# Side-chain changes in a minibinder against a tetratricopeptide repeat protein

The starting design was a helical minibinder of 63 residues that lay against a tetratricopeptide repeat protein from Alphaproteobacteria, using its second, third and fourth helices and the loop between the latter two.

Target sequence: MLELVSEPDTINFGDLPEEIDALLQQGVAAYRRDHVRADRLFRQALAAAPQQLPTYFCLYKIHTYQGHLDEAKAVAELGLAEAARQAGWPADWRRWVPHDPLPDGAGRFALYTLKALAFIHLRNNDSTSAANMLGALRRLDPTGAVGWPVVAALAEGIGSE

Starting design: MIEKLLKEYKKDKPNRFKIALKMVKEIKKNPGYSKKTKEIVFDIAFDVEDTIGERFVELLALN

A model of the two together, with the target as the first chain:
């Protein structure tokens, strides 16, 4: 069997333990009909393997979609910390330095999660924190590889409304 | 207009960044869009420029 995961509703989270990937795929499949079950499945994966960064992504995404901004922020902060630890970066994102080429793996996840935190703060009416994080991303990711420029454009639209 | 841009977003994967920017500018230009429509645009803006994120928003939020 050469292709075991060609289901139309699956996501390639990369190289995960089989049991963790299964939990994440089940959570993704459950979300539209049962948000509570999706959350429970993702948190089961988190408890089993807190080093697997995609689990933090799943959790902060679903809570952001639901407007659970405090929960989204808390999980994103945990994911940021774990990604920074894996990348060998300071816990304080204000002390991060640019790398060329832009990092893969944990470093990319850390930059992406900082962008996610900027978005979450923007949704939570904390434009000061969002602006600070977007300013850091302009320095750290000058080409916009983790998508922060679209969030910056949204910040201008929301702020002027 | 957002409905048309959403259809383009789903079909034209190489240009998703530009389409997402158009959606953001459209909701800024036209304050008459519903809260739900604005939230869809927010979720797309949140995930653009990441293949996993774009797949995630498609499966969980767009449909």
């Amino acid at each position: 069997m050469l292709e075991l995961v060609s289901e139309p509703d699956t996501i390639n989270f990369g190289d995960l333990p089989e049991e963790i990937d299964a939990l994440l795929q089940q959570g993704v499949a459950a979300y539209r009909r049962d948000h509570v079950r999706a959350d429970r499945l993702f948190r089961q994966a988190l408890a089993a393997a807190p080093q697997q960064l995609p689990t933090y992504f799943c959790l902060y995404k679903i809570h952001t979609y639901q407007g659970h901004l405090d929960e989204a922020k808390a999980v994103a902060e945990l994911g940021l910390a774990e990604a920074a630890r894996q990348a060998g970066w300071p816990a304080d994102w204000r002390r991060w330095v640019p790398h060329d080429p832009l990092p893969d793996g944990a470093g990319r996840f850390a930059l992406y999660t900082l962008k996610a935190l900027a978005f979450i703060h923007l949704r939570n009416n904390d434009s000061t924190s969002a602006a600070n994080m977007l300013g850091a991303l302009r320095r750290l990711d000058p080409t916009g590889a983790v998508g922060w420029p679209v969030v910056a454009a949204l910040a201008e639209g929301i702020g002027s409304e | 207009m957002i409905e048309k841009l959403l259809k383009e977003y789903k079909k034209d994967k190489p240009n998703r960044f530009k389409i997402a920017l158009k959606m953001v500018k459209e909701i800024k230009k036209n304050p008459g869009y519903s809260k739900k429509t604005k939230e869809i645009v927010f979720d797309i803006a949140f995930d653009v420029e990441d293949t996993i994120g774009e797949r995630f928003v498609e499966l969980l939020a767009l449909n």

Binder helix 2 rested on the target stretch from Pro149 to Gly157, helix 3 reached target Lys61, Tyr65 and Phe119, and helix 4 ran past target Ile11, Tyr31 and Phe57. All structures and binding effects described here were model predictions, and experiments might show something different.

## F46L

Binder Phe46, in helix 3, sat among target Tyr60, Lys61, Thr64, Ala116 and Phe119. Its replacement with leucine was computed to be unfavorable. The binder could no longer be placed reliably, so a poorly filled pocket was only a tentative explanation.

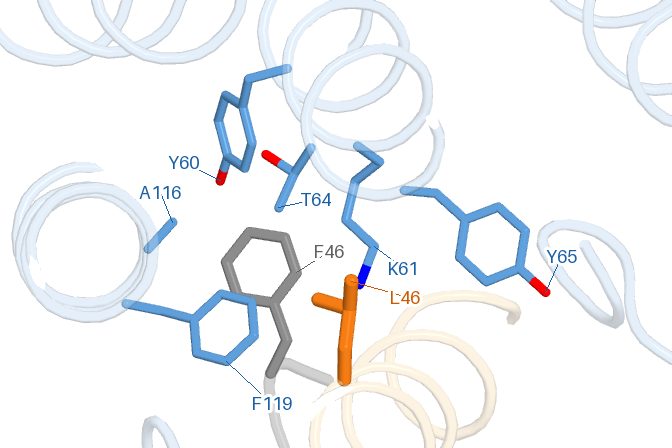
F46L, with the old side chain in gray, the new one in orange and target residues including Tyr60, Lys61 and Phe119 in blue. Here and below, any dashes link polar atoms that lie close in one sampled model; the discussion ignores those that don't recur across predictions.

## E49L

Leucine replaced the binder's loop residue Glu49, which touched target Gly147 and hydrogen-bonded through its backbone to target Arg108. The computed effect was neutral. Leucine kept the glycine contact while its backbone bonded to target Tyr112, which lost its bond to binder Phe46. Glu49 was retained.

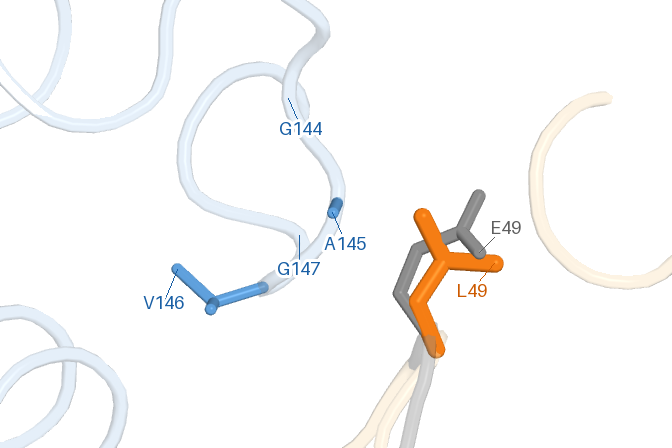
E49L beside target Gly144 to Gly147.

## V24F

Val24, in binder helix 2, lay against target Ala153 and Leu154. Phenylalanine there made no appreciable difference to the prediction and was not kept. The ring met target Leu154 and Gly157, apparently trading one contact for a comparable one.

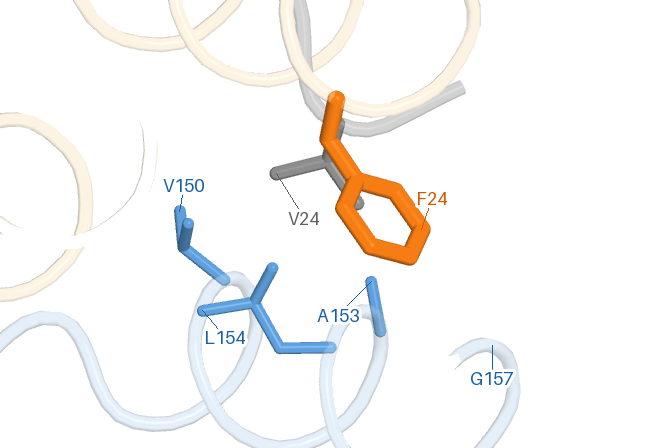
V24F with target Val150, Ala153, Leu154 and Gly157.

## A61I

In binder helix 4, Ala61 touched target Tyr65. The change to isoleucine was computed to be favorable, and this became the working design. Ile61 had the same partner, suggesting that the larger nonpolar side chain covered the tyrosine ring more fully.

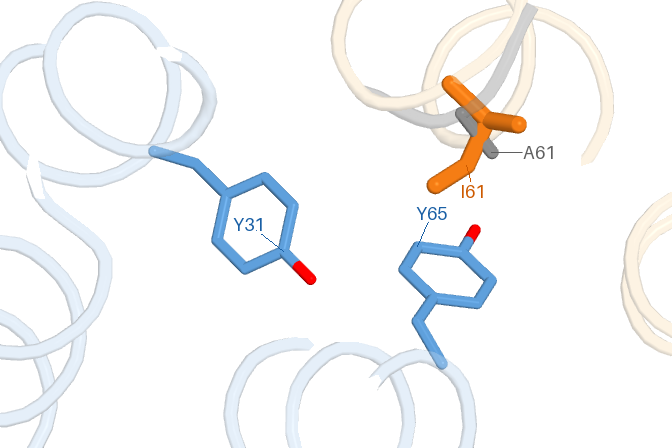
A61I near target Tyr31 and Tyr65.

## R55D

Aspartate replaced Arg55 of binder helix 4, which formed a salt bridge with target Glu7, bonded to the target backbone at Pro8 and Thr10, and leaned on target Ile11. The result was computed to be neutral, and arginine stayed. Asp55 only grazed Ile11, so the arginine's polar contacts probably contributed little.

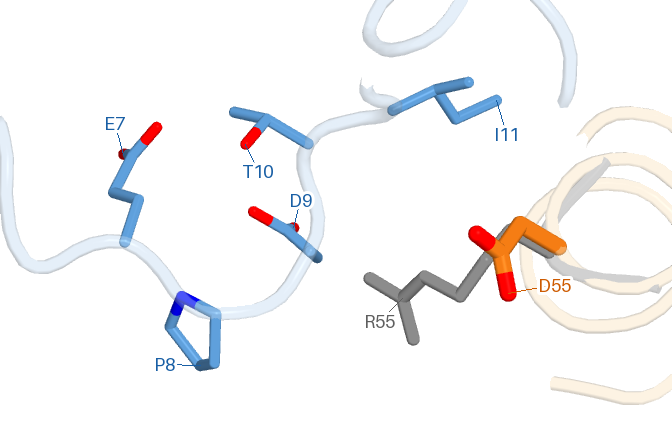
R55D alongside target Glu7 to Ile11.

## A45M

Ala45, in binder helix 3, just reached target Val150 and Val151. Methionine left the prediction about level and was not adopted. It settled against Val150, but losses elsewhere, including the salt bridge from binder Asp50 to target Arg108, may have offset that gain.

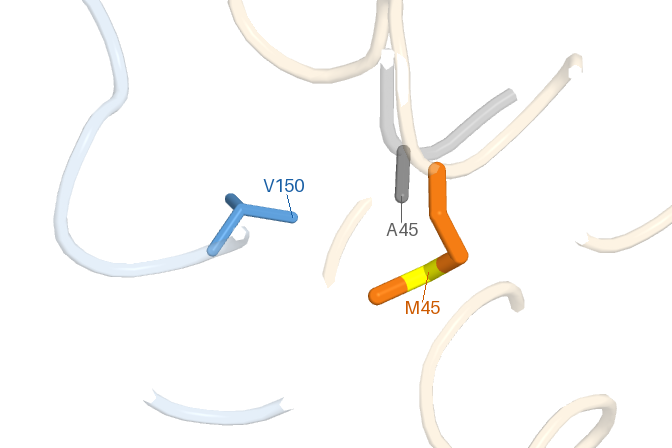
A45M next to target Val150.

## A20K

Ala20 of binder helix 2 made only light contact with target Val150. A lysine in its place was computed to be unfavorable. Lys20 found no stable partner, and binder Asp50 lost its salt bridge to target Arg108. A long, charged side chain probably fitted poorly beside the nonpolar valine.

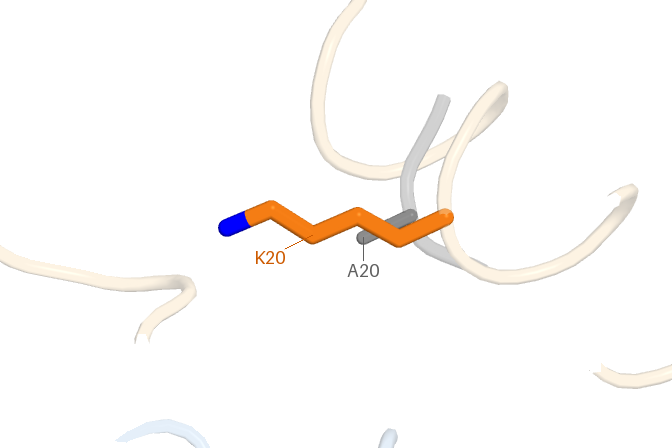
A20K, with no target residue near enough to be drawn.

## A20L

The same lightly engaged binder alanine was next changed to leucine. This design was also computed to be unfavorable. Leu20 did rest against target Val150, which suggested that bulk was a problem at this position even without charge.

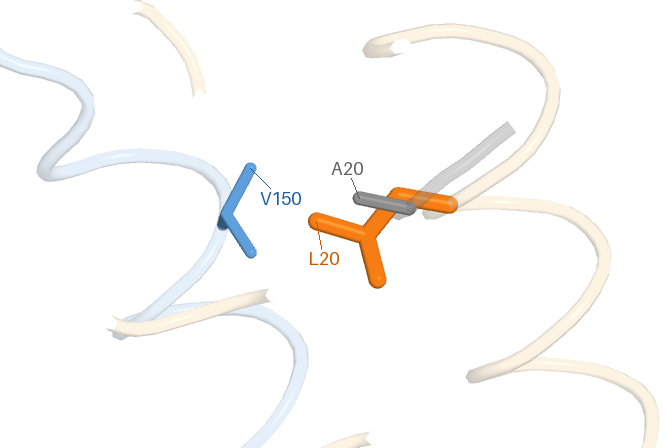
A20L with target Val150.

## L59Q

Leu59, in binder helix 4, contacted target Asp9, Thr10, Ile11 and Val28. Glutamine was computed to be neutral and was not carried forward. Its hydrogen bond to the backbone of target Asp9 may have compensated for the lost packing.

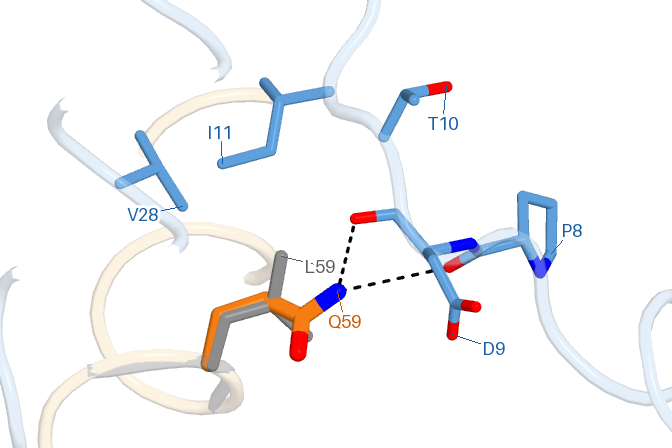
L59Q among target Pro8 to Ile11 and Val28.

## L60I

Isoleucine replaced the neighboring binder residue Leu60, which touched target Val28, Tyr31 and Tyr65. The change was computed to be strongly favorable, making A61I+L60I the working design.

Ile60 itself held only target Tyr31, but contacts shifted elsewhere. Binder Phe46 reached target Tyr65, the backbone of binder Glu49 took over the bond to target Tyr112, and binder Asp50 switched its salt bridge from target Arg108 to Lys61. Isoleucine branches closer to the backbone than leucine, and that shape may have let the whole binder seat better.

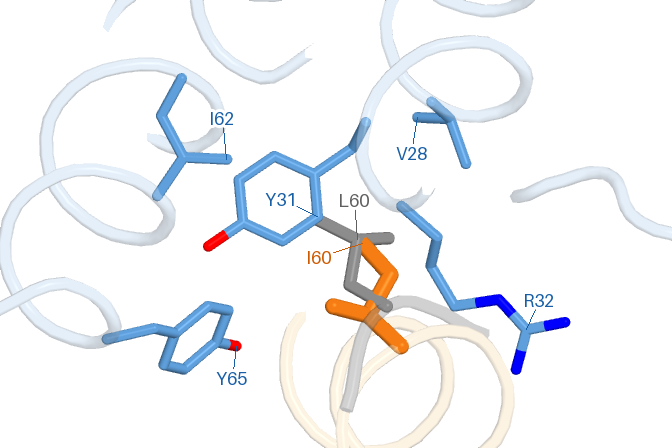
L60I with target Val28, Tyr31, Arg32, Ile62 and Tyr65.

## E49L on A61I+L60I

Binder Glu49 now lay against target Val146 and Gly147, its backbone bonded to target Tyr112. In this setting, leucine was computed to be unfavorable. It preserved the bond and the glycine contact but exchanged target Val146 for Ala145. Since the same change had been neutral earlier, the loop may have become more selective as the interface shifted.

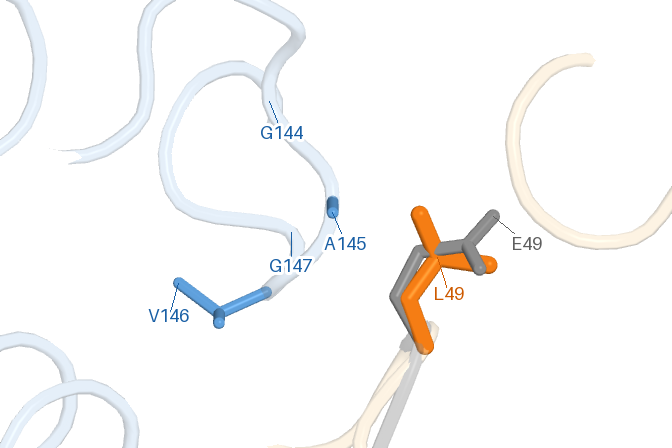
E49L near target Ala145, Val146 and Gly147.

## E49D

Aspartate shortened the binder's Glu49 side chain, which reached target Val146 and Gly147, while keeping its charge. The computed outcome was strongly unfavorable. Asp49 merely brushed the target loop, its backbone bond to target Tyr112 disappeared, and binder Asp50 lost its salt bridge to target Lys61. Reach seemed to matter more than charge, consistent with the milder effects of leucine.

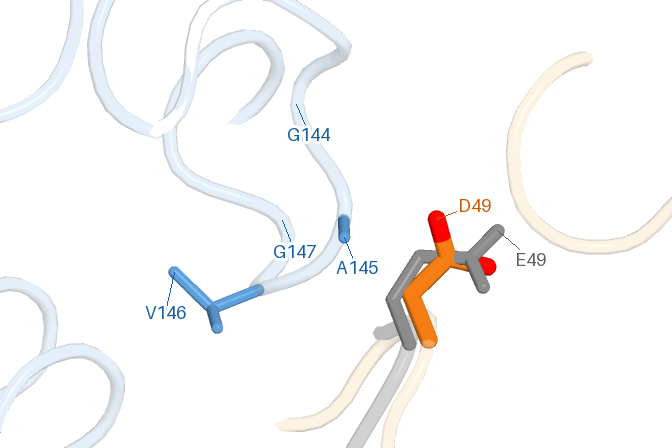
E49D facing target Gly144 to Gly147.

## A20R

In the working design, binder Ala20 sat against target Val150. Arginine there was computed to be strongly unfavorable. It still touched the valine, but binder Val48 lost that contact, and binder Phe46 and Asp47 no longer packed against target Tyr65. As with lysine and leucine, a larger residue probably hindered close approach.

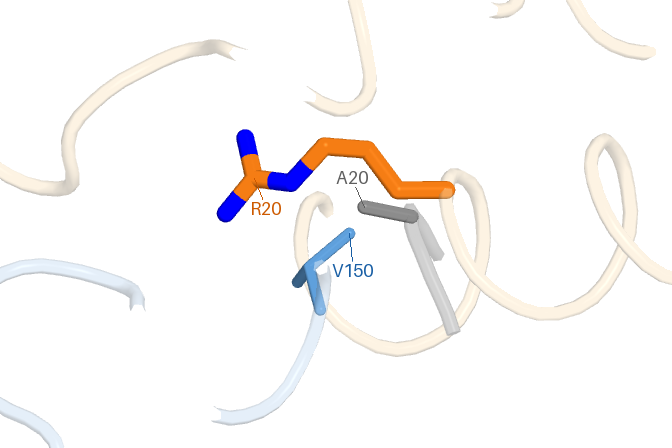
A20R beside target Val150.

## T51P

Thr51, at the start of binder helix 4, had no lasting contact with the target. Proline was computed to be favorable, and the working design became A61I+L60I+T51P. Pro51 lay against target Tyr112, while binder Ile52 gained target Phe109, binder Ile60 gained target Arg32, and binder Lys28 formed a salt bridge with target Glu156. Proline suits the first turn of a helix and may have steadied it while presenting a nonpolar face to the tyrosine.

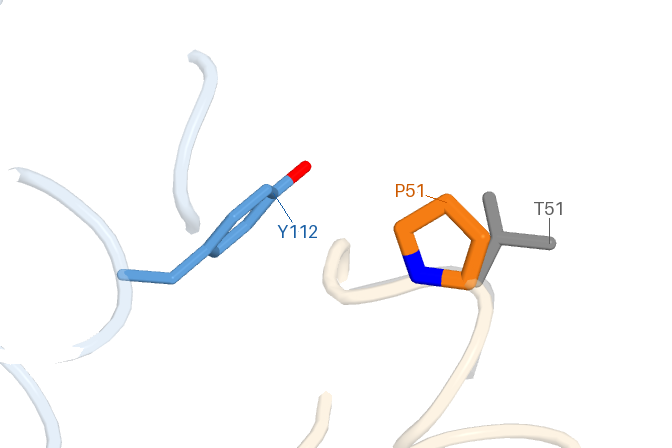
T51P next to target Tyr112.

## A45R

Arginine replaced binder Ala45, which skimmed target Val150, Val151 and Leu154. This design was computed to be strongly unfavorable. Arg45 pressed on Val150 and Leu154, while binder helix 2 lost contacts with target Pro149, Val150 and Ala153. Methionine had been tolerated in an earlier design, so charge on this nonpolar patch was a likelier cause than size alone.

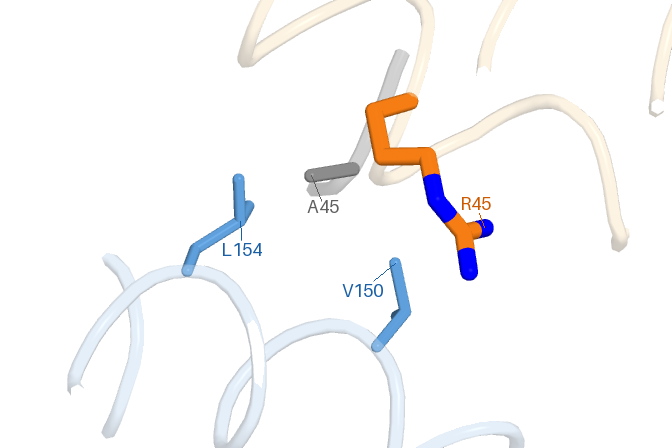
A45R with target Val150 and Leu154.

## D50Q

Asp50, in the binder loop, touched target Phe57 and Tyr112 and formed a salt bridge with target Lys61. Changing it to glutamine was computed to be strongly unfavorable. Gln50 kept the aromatic neighbors but lacked the charge to pair with the lysine, pointing to the salt bridge as the main loss.

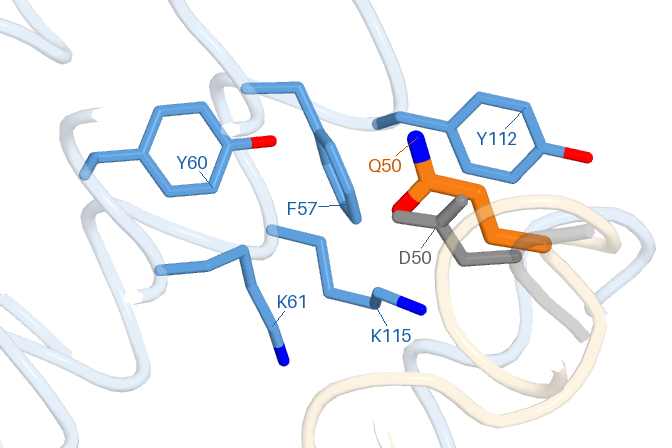
D50Q among target Phe57, Lys61, Tyr112 and Lys115.

## F46L on A61I+L60I+T51P

Leucine again replaced binder Phe46, whose pocket now included target Tyr65. As before, the change was computed to be unfavorable. Leu46 retained target Thr64, Ala116 and Phe119 but missed Tyr60, Lys61 and Tyr65, suggesting that it was too small to span the pocket.

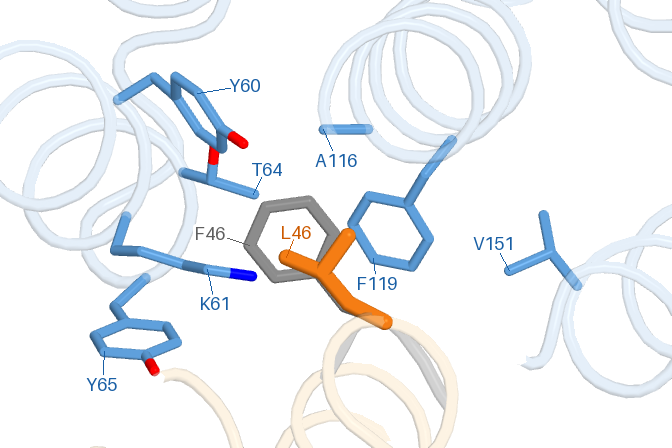
F46L surrounded by target Tyr60, Lys61, Thr64, Tyr65, Ala116 and Phe119.

## R55D on A61I+L60I+T51P

Binder Arg55 still bonded to the target backbone at Pro8 and Thr10 and touched target Ile11. Aspartate was once more computed to be neutral and was not kept. It contacted Ile11 and bonded to the backbone of target Asn12, so this target loop seemed able to accommodate either charge.

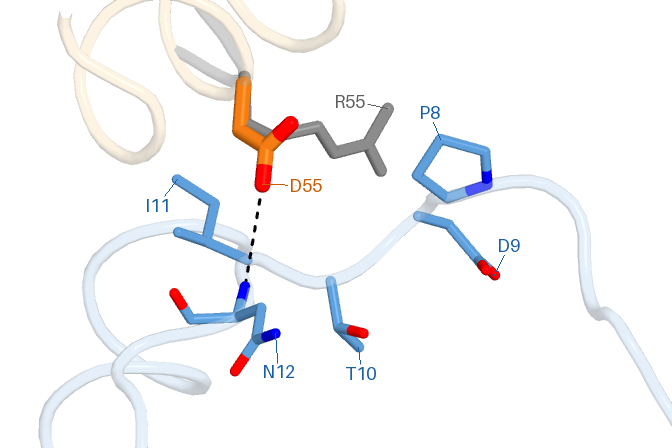
R55D along target Pro8 to Asn12.

## The A61I+L60I+T51P design

The best design overall carried A61I+L60I+T51P. It was computed to be far more favorable than the starting design, and its interface was predicted with confidence.

Final sequence: MIEKLLKEYKKDKPNRFKIALKMVKEIKKNPGYSKKTKEIVFDIAFDVEDPIGERFVELIILN

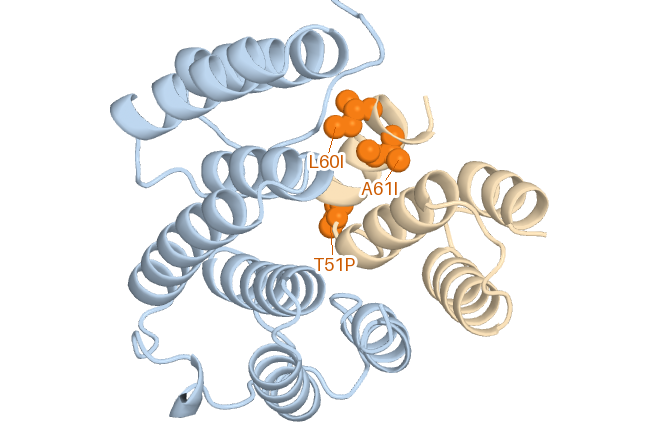
The whole final complex, with the target in pale blue, the binder in pale orange and the side chains changed by A61I+L60I+T51P as orange spheres.

## What the predictions favored against this target

At the center of the interface, the predictions favored an aromatic ring at binder position 46, spanning the pocket from target Tyr60 to Phe119, and a negative charge at position 50 to pair with target Lys61. Glutamate was preferred at binder position 49 once Ile60 was present. In binder helix 4, they favored proline at 51 against target Tyr112 and branched nonpolar isoleucines at 60 and 61 over target Tyr31 and Tyr65, with L60I giving the largest gain.

Near target Val150, the predictions favored a small residue at binder position 20 and an uncharged one at 45. Binder positions 24, 55 and 59 tolerated the alternatives tried without benefit. The changes to avoid, as modelled, were added bulk at 20, arginine at 45, leucine at 46, a shorter side chain at 49 and loss of the charge at 50.